Q: The target is Tol-pal system-associated acyl-CoA thioesterase: MGTSASSPSPARADSSRRPDVSEATIGATFSWPTRVYWEDTDAGGVVYHAQYLAFMERARTEWMRAHGYGQELLRREHDLVFAVRAMQIDFLKPARLDDALEVEVELTECRRASAVFAQTIRRGDEVLLTAQVRVAALDAAGFRPRGIPSPLLDELKSLERPR

The starting design is a 76-residue minibinder: GVHIELNLSPDETVIFNIYKDGYFVKITIIVNGDVVEVIPESEEDSFSGLLKDELREKLKELGLEEFLYFIMSFVQ

This is the structural model for those sequences.
């Protein structure tokens, strides 16, 4: 998750959603719908480079929530936050005011105290941005490195989709 | 298109590798309270002792105006 991932979430995701088994089993990629608003853009309606990071952070937050781990639960019950440590981003095409975006999230690596997400932002079939995001686990009280606790760590490792 | 790589150190060092149209810029920004040091990879001298207020103008001098908002979001 991002270092300042305190943004309010959209409507609560239903973690028990039961899609058609064949589609879910064949590896549907988690995607979070995002609308571009004026606040996301310059005066000409073009999304600021920095705003894509916020879109990606929100999608990672909702990915974790969909797996049972909302941010306040992680902070309160596990003394755990994640902070971004590295990113690699390709800005391919601009997003514009009123675009309906799909922000994809895939966990590609889970280590004892860190994880890597691959993310793609699409507008329909068009890819606008691709990214790799490395996050590190920190204790919430002191922001010091810590391991991902065992129940969560095992769950994350089971969700790995290596590239 | 534009490709950006960034690394965020726990000691408040931020490294940007910015690739645009075959052009490459690497800068390291070290934050120490109200003061920053900017270390460009180019052959120009590093800029140390800058106040955060001065950083915006230095980034413009380095040709990074397009990324100013993006870079400043990691220093503030």

Where do they meet?

A: The binder's first strand pairs with a target strand, making backbone hydrogen bonds to target Arg85, Met87, Ile89 and Phe91. Its second helix rests against target Tyr48, His49, Ala50 and Leu53. All structures and outcomes here are computed predictions about that interface, not measurements.

Q: Does the replacement Tyr69Met make the binder bind better?

A: No, predicted binding stays about the same. On the second helix, tyrosine touches target Tyr48 and Ala50, while methionine reaches only Tyr48, which suggests the Ala50 contact matters little. The starting sequence remains the working design, the best so far and the basis for the next round.

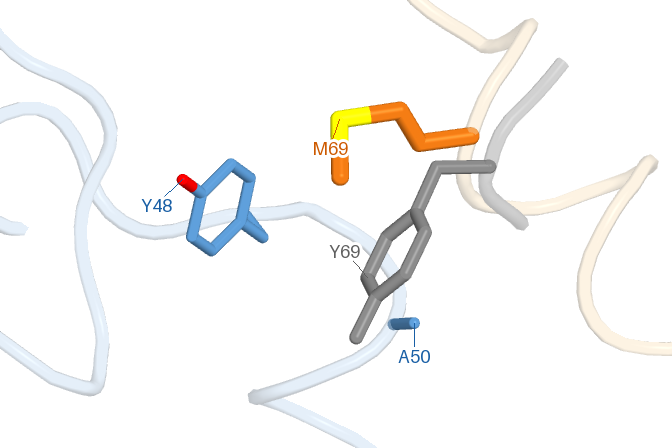
Tyr69Met beside target Tyr48 and Ala50, with the old side chain gray, the new one orange and target residues blue. The close-ups each come from a single predicted structure, whose polar contacts are dashed; the text goes by what most predictions agree on, which may be fewer bonds.

Q: With His3Tyr, does the binder become less sticky?

A: Yes, it is predicted to be less sticky, so His3 stays. This first-strand histidine hydrogen-bonds to target Asp90 and the backbone of Ile89. Tyrosine lies against target Gln88, Ile89 and Asp90 but makes neither bond, and the added packing apparently cannot compensate.

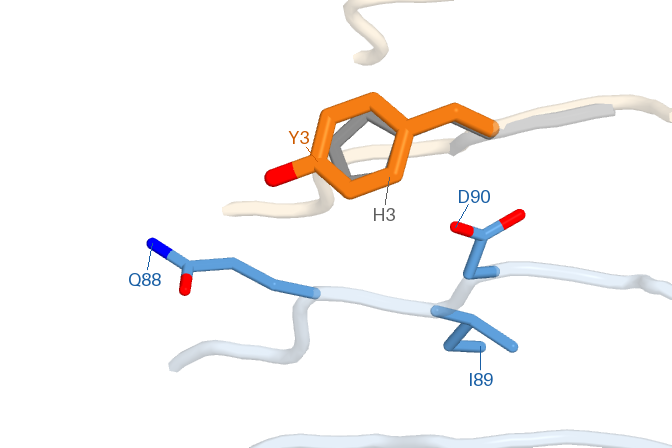
His3Tyr with target Gln88, Ile89 and Asp90.

Q: After Val2Trp, does the binder attach better?

A: No, it is expected to attach about as before, and Val2 stays. Either residue makes the same backbone hydrogen bond from the first strand to target Phe91. That bond needs no particular side chain, and the large ring finds no new contact.

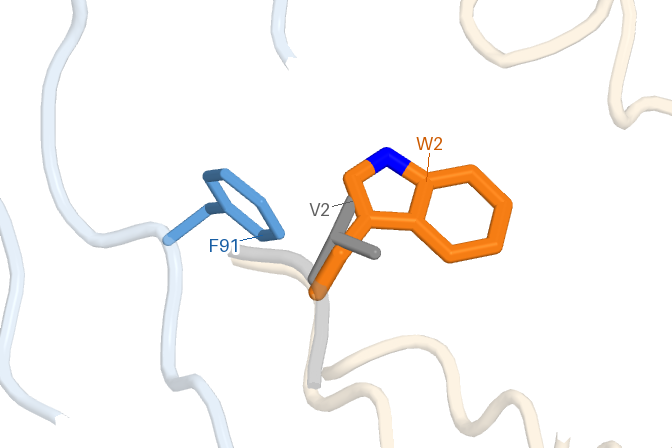
Val2Trp beside target Phe91.

Q: Would you expect Leu6Ile to loosen the binder's hold?

A: No, it tightens the predicted hold and enters the working design. Both first-strand residues pair with the backbone of target Met87 and pack against that residue. The differences appear on the helix: binder Phe70 gains target Phe91 and binder Phe74 gains target Met87, while binder Tyr69 leaves target Tyr48 and Ala50. Isoleucine branches close to the backbone, which suits strands and may help the neighbouring hydrophobic groups settle together.

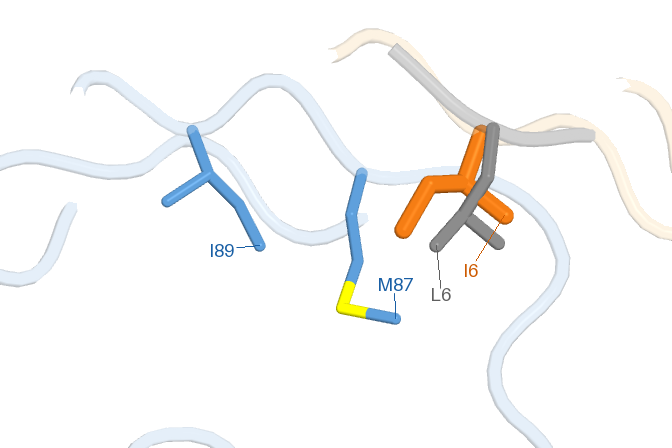
Leu6Ile with target Met87 and Ile89.

Q: Is Ile4Thr favourable or unfavourable for binding?

A: Strongly unfavourable in the prediction, so Ile4 stays. Threonine preserves the strand's backbone bond to target Ile89 but loses the packing against target Phe91. New contacts from binder Glu66 and Tyr69 do not rescue it. A smaller, polar side chain probably covers the aromatic ring poorly.

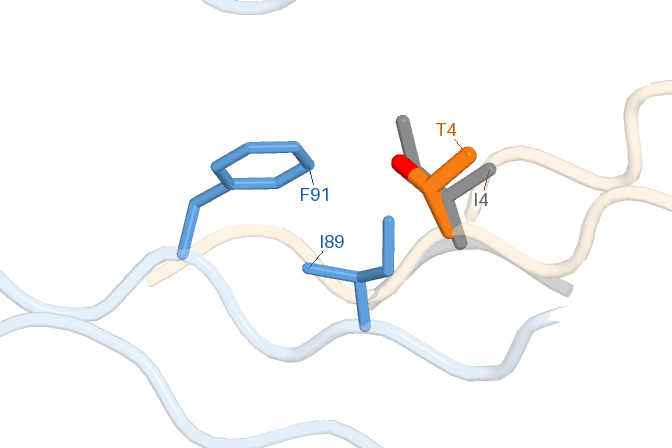
Ile4Thr with target Ile89 and Phe91.

Q: Does Phe70Val improve binding?

A: No, modelled binding is worse, and the replacement is dropped. From the second helix, phenylalanine spans target His49, Ala50, Leu53 and Phe91, whereas valine reaches only His49 and Ala50. Binder Glu5 and Phe67 also lose contacts, though Val2 and Tyr69 gain some. Valine seems too short here, and it is less suited to helices.

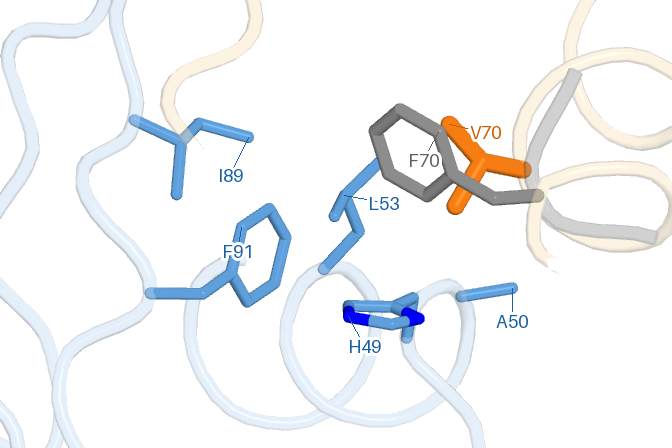
Phe70Val with target His49, Ala50, Leu53, Ile89 and Phe91.

Q: After Phe67Ser + Phe70Pro + Ser73Trp + Phe74Ala, does the binder attach better?

A: No, it is predicted to attach far less well, so the set is discarded. The second helix's phenylalanines together cover target His49, Ala50, Leu53, Met87 and Phe91. In the variant the binder shifts, its Ser67 only grazes target Ala50, and the other new residues make no lasting contact. Lost hydrophobic bulk and a helix-disrupting proline are plausible causes, but this round cannot separate them.

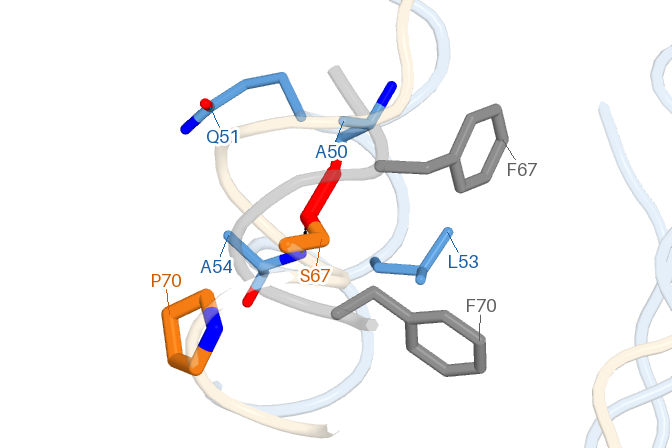
Phe70Pro and Phe67Ser with target Ala50, Gln51, Leu53 and Ala54, the old binder overlaid on the new pose.

Q: Would Ser73Asp loosen the hold?

A: Yes, the computed hold loosens, so Ser73 stays. This helix serine just brushes target Ala50, and aspartate has no stable partner. Binder Glu66 loses target His49, and binder Phe67 and Phe70 lose target Phe91, although binder Val2 gains it. A charge beside this hydrophobic patch may disturb how the helix sits.

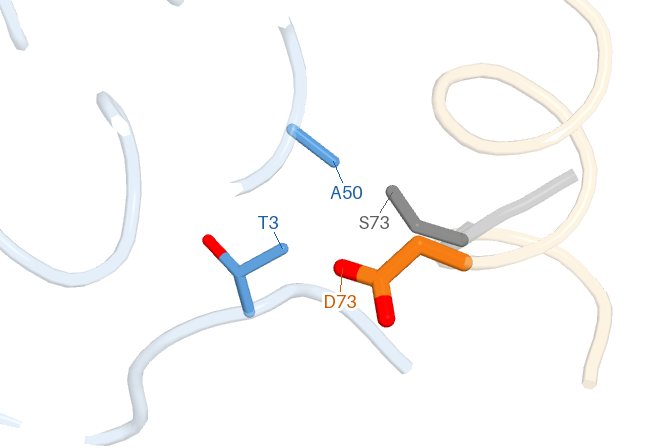
Ser73Asp with target Thr3 and Ala50.

Q: Is Phe70Leu favourable or unfavourable?

A: Favourable for predicted binding, and it joins the working design. Leucine keeps target His49, Ala50 and Leu53. Both it and binder Phe67 are now off target Phe91, which binder Val2 picks up, and binder Tyr69 regains target Tyr48. Leucine suits helices and, unlike valine, reaches target Leu53, so it may offer enough length with an easier fit than a ring.

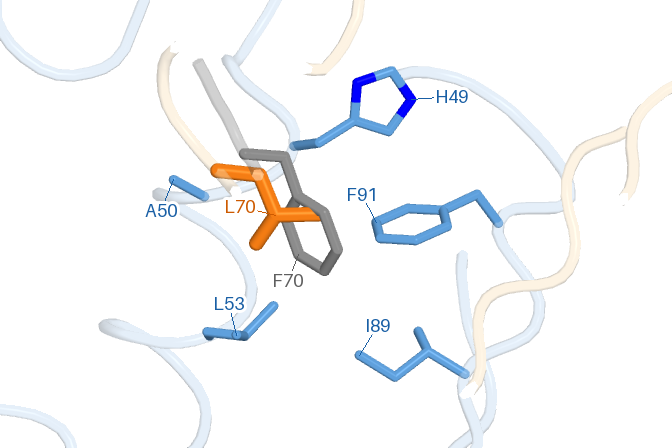
Phe70Leu with target His49, Ala50, Leu53, Ile89 and Phe91.

Q: Does Leu8Ile + Ser9Ala + Val38Ile + Leu62Tyr make it bind better?

A: Yes, predicted binding goes up, and the whole set is carried forward. On the first strand, Ile8 keeps leucine's packing against target Val84 and Arg85 and its backbone bond to Arg85. Binder positions 9, 38 and 62, in the first strand, fourth strand and first helix, have no persistent target contact before or after.

Elsewhere, binder His3 gains packing against target Gln88, binder Tyr23 hydrogen-bonds to target Asp90, and binder Glu66 gains a backbone hydrogen bond with target His49. Binder Val2 and Phe74 lose packing against target Phe91 and Met87, respectively. No single replacement can take the credit.

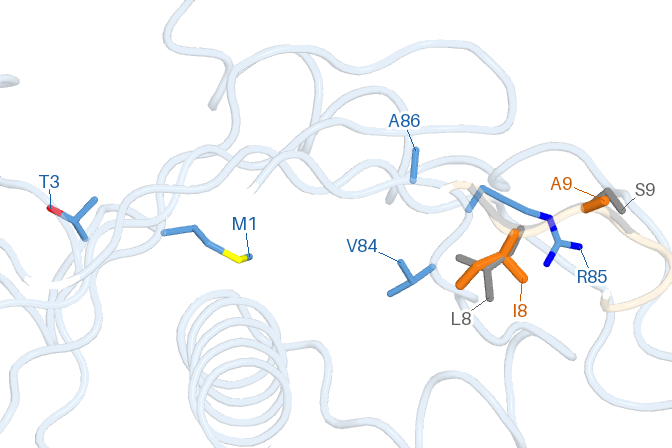
Leu8Ile and Ser9Ala with target Met1, Thr3, Val84, Arg85 and Ala86.

Q: With Ile6Leu + Ile8Leu + Tyr69Asp + Leu70Phe, is the binder less sticky?

A: Yes, less sticky as modelled, so none is kept. Strand positions 6 and 8 retain their contacts. On the helix, Asp69 still touches target Tyr48 and adds hydrogen bonds to the target backbone at His49 and Ala50, while binder Phe70 adds target Ile89 and Phe91. However, binder His3 loses target Gln88, and binder Tyr23 loses its bond. Undoing the earlier gains at positions 6 and 70 may outweigh the extra contacts, but the effect of Asp69 alone is unknown.

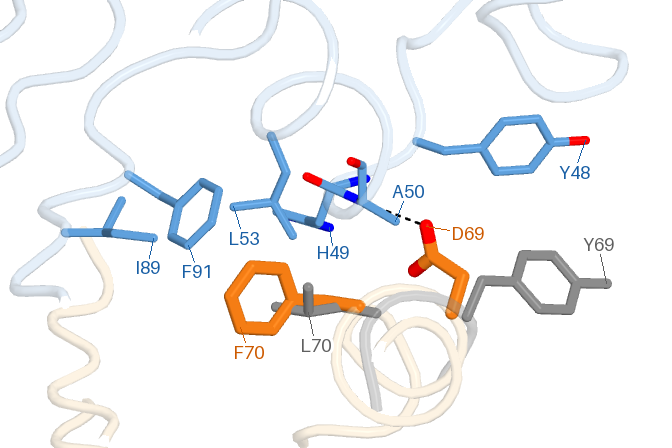
Leu70Phe and Tyr69Asp with target Tyr48, His49, Ala50, Leu53, Ile89 and Phe91.

Q: After Ile6Glu, does it attach better?

A: No, predicted attachment is far worse, and Ile6 stays. Isoleucine pairs with and packs against target Met87, but the glutamate variant cannot be placed reliably, so its contacts are unknown. Burying a charge among hydrophobic side chains is the likely problem.

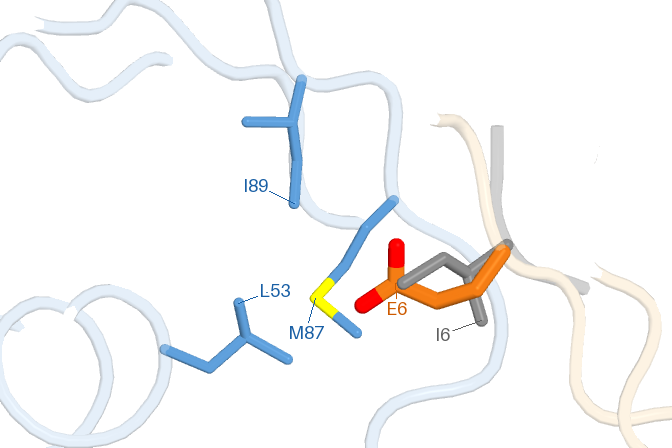
Ile6Glu overlaid on the earlier design's pose, with target Leu53, Met87 and Ile89.

Q: Would you expect Ile4Arg to loosen the hold?

A: Yes, the predicted hold loosens greatly, so Ile4 stays. Isoleucine bonds to the backbone of target Ile89 and covers target Phe91; with arginine, no trustworthy bound arrangement emerges. Together with the threonine result, this suggests the position needs a hydrophobic side chain.

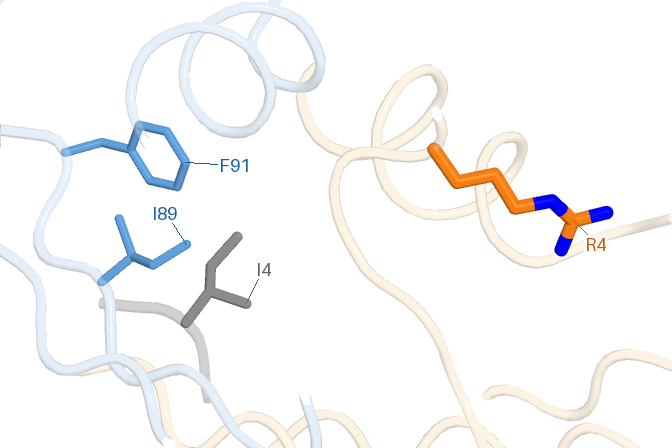
Ile4Arg overlaid on the earlier design's pose, with target Ile89 and Phe91.

Q: Is Phe74Arg favourable or unfavourable?

A: Unfavourable for computed binding, and it is dropped. In the working design this helix phenylalanine only skims target Leu53. Arginine makes no lasting contact, and binder Tyr23 loses its bond to target Asp90. Even the edge of this hydrophobic patch seems to prefer a nonpolar residue.

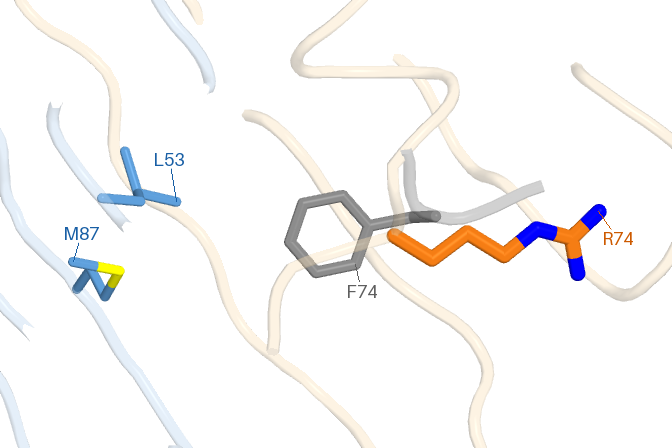
Phe74Arg with target Leu53 and Met87.

Q: Does Asn7Phe make it bind better?

A: No, predicted binding stays about the same, so Asn7 remains. This first-strand asparagine lightly touches target Arg85 and Ala86. Phenylalanine rests more fully against Ala86, while the bond from binder Tyr23 again disappears. Extra bulk here appears to bring no net benefit.

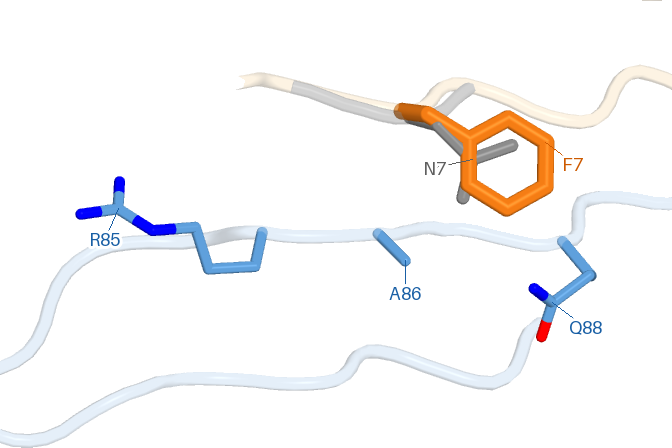
Asn7Phe with target Arg85, Ala86 and Gln88.

Q: With Pro40Phe, does the binder become less sticky?

A: No, it is predicted to become stickier, and Phe40 enters the working design. Neither residue, on the fourth strand, keeps contact with the target, and binder Tyr23 loses its bond to target Asp90, so the contacts do not explain the gain. Proline fits strands poorly, and replacing it might steady the binder's own sheet.

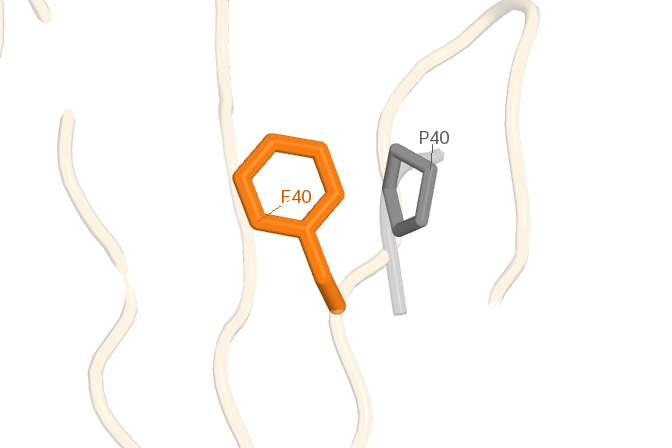
Pro40Phe, the old binder overlaid on the new pose, with no target residue near enough to draw.

Q: Which design comes out best overall?

A: The one carrying Leu6Ile + Leu8Ile + Ser9Ala + Val38Ile + Pro40Phe + Leu62Tyr + Phe70Leu: GVHIEINIAPDETVIFNIYKDGYFVKITIIVNGDVVEIIFESEEDSFSGLLKDELREKLKEYGLEEFLYLIMSFVQ

It is predicted to bind far better than the start, and its interface is modelled with confidence.

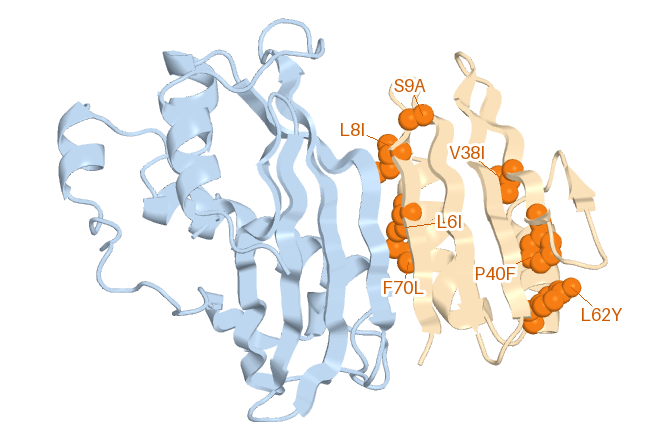
The whole final complex, with the target pale blue, the binder pale orange and side chains that differ from the start as orange spheres.

Q: What does this target want from a binder?

A: The predictions favour a strand paired along target Arg85 to Phe91 through the backbone of binder positions 2, 4, 6 and 8. Isoleucine does best among the residues tried at 4 and 6, against target Phe91 and Met87, while leucine or isoleucine at 8 covers target Val84 and Arg85. Binder His3 supplies hydrogen bonds to target Ile89 and Asp90. Larger side chains at binder positions 2 and 7 add little.

They also favour a hydrophobic helix face over target His49, Ala50 and Leu53, with binder Phe67 and Phe74 flanking a leucine at 70. Away from the interface, they prefer phenylalanine to proline at binder position 40. They argue against polar or charged residues at binder positions 4 and 6, aspartate at 73, arginine at 74, a side chain as short as valine at 70, and trading the hydrogen bonds of His3 for packing alone.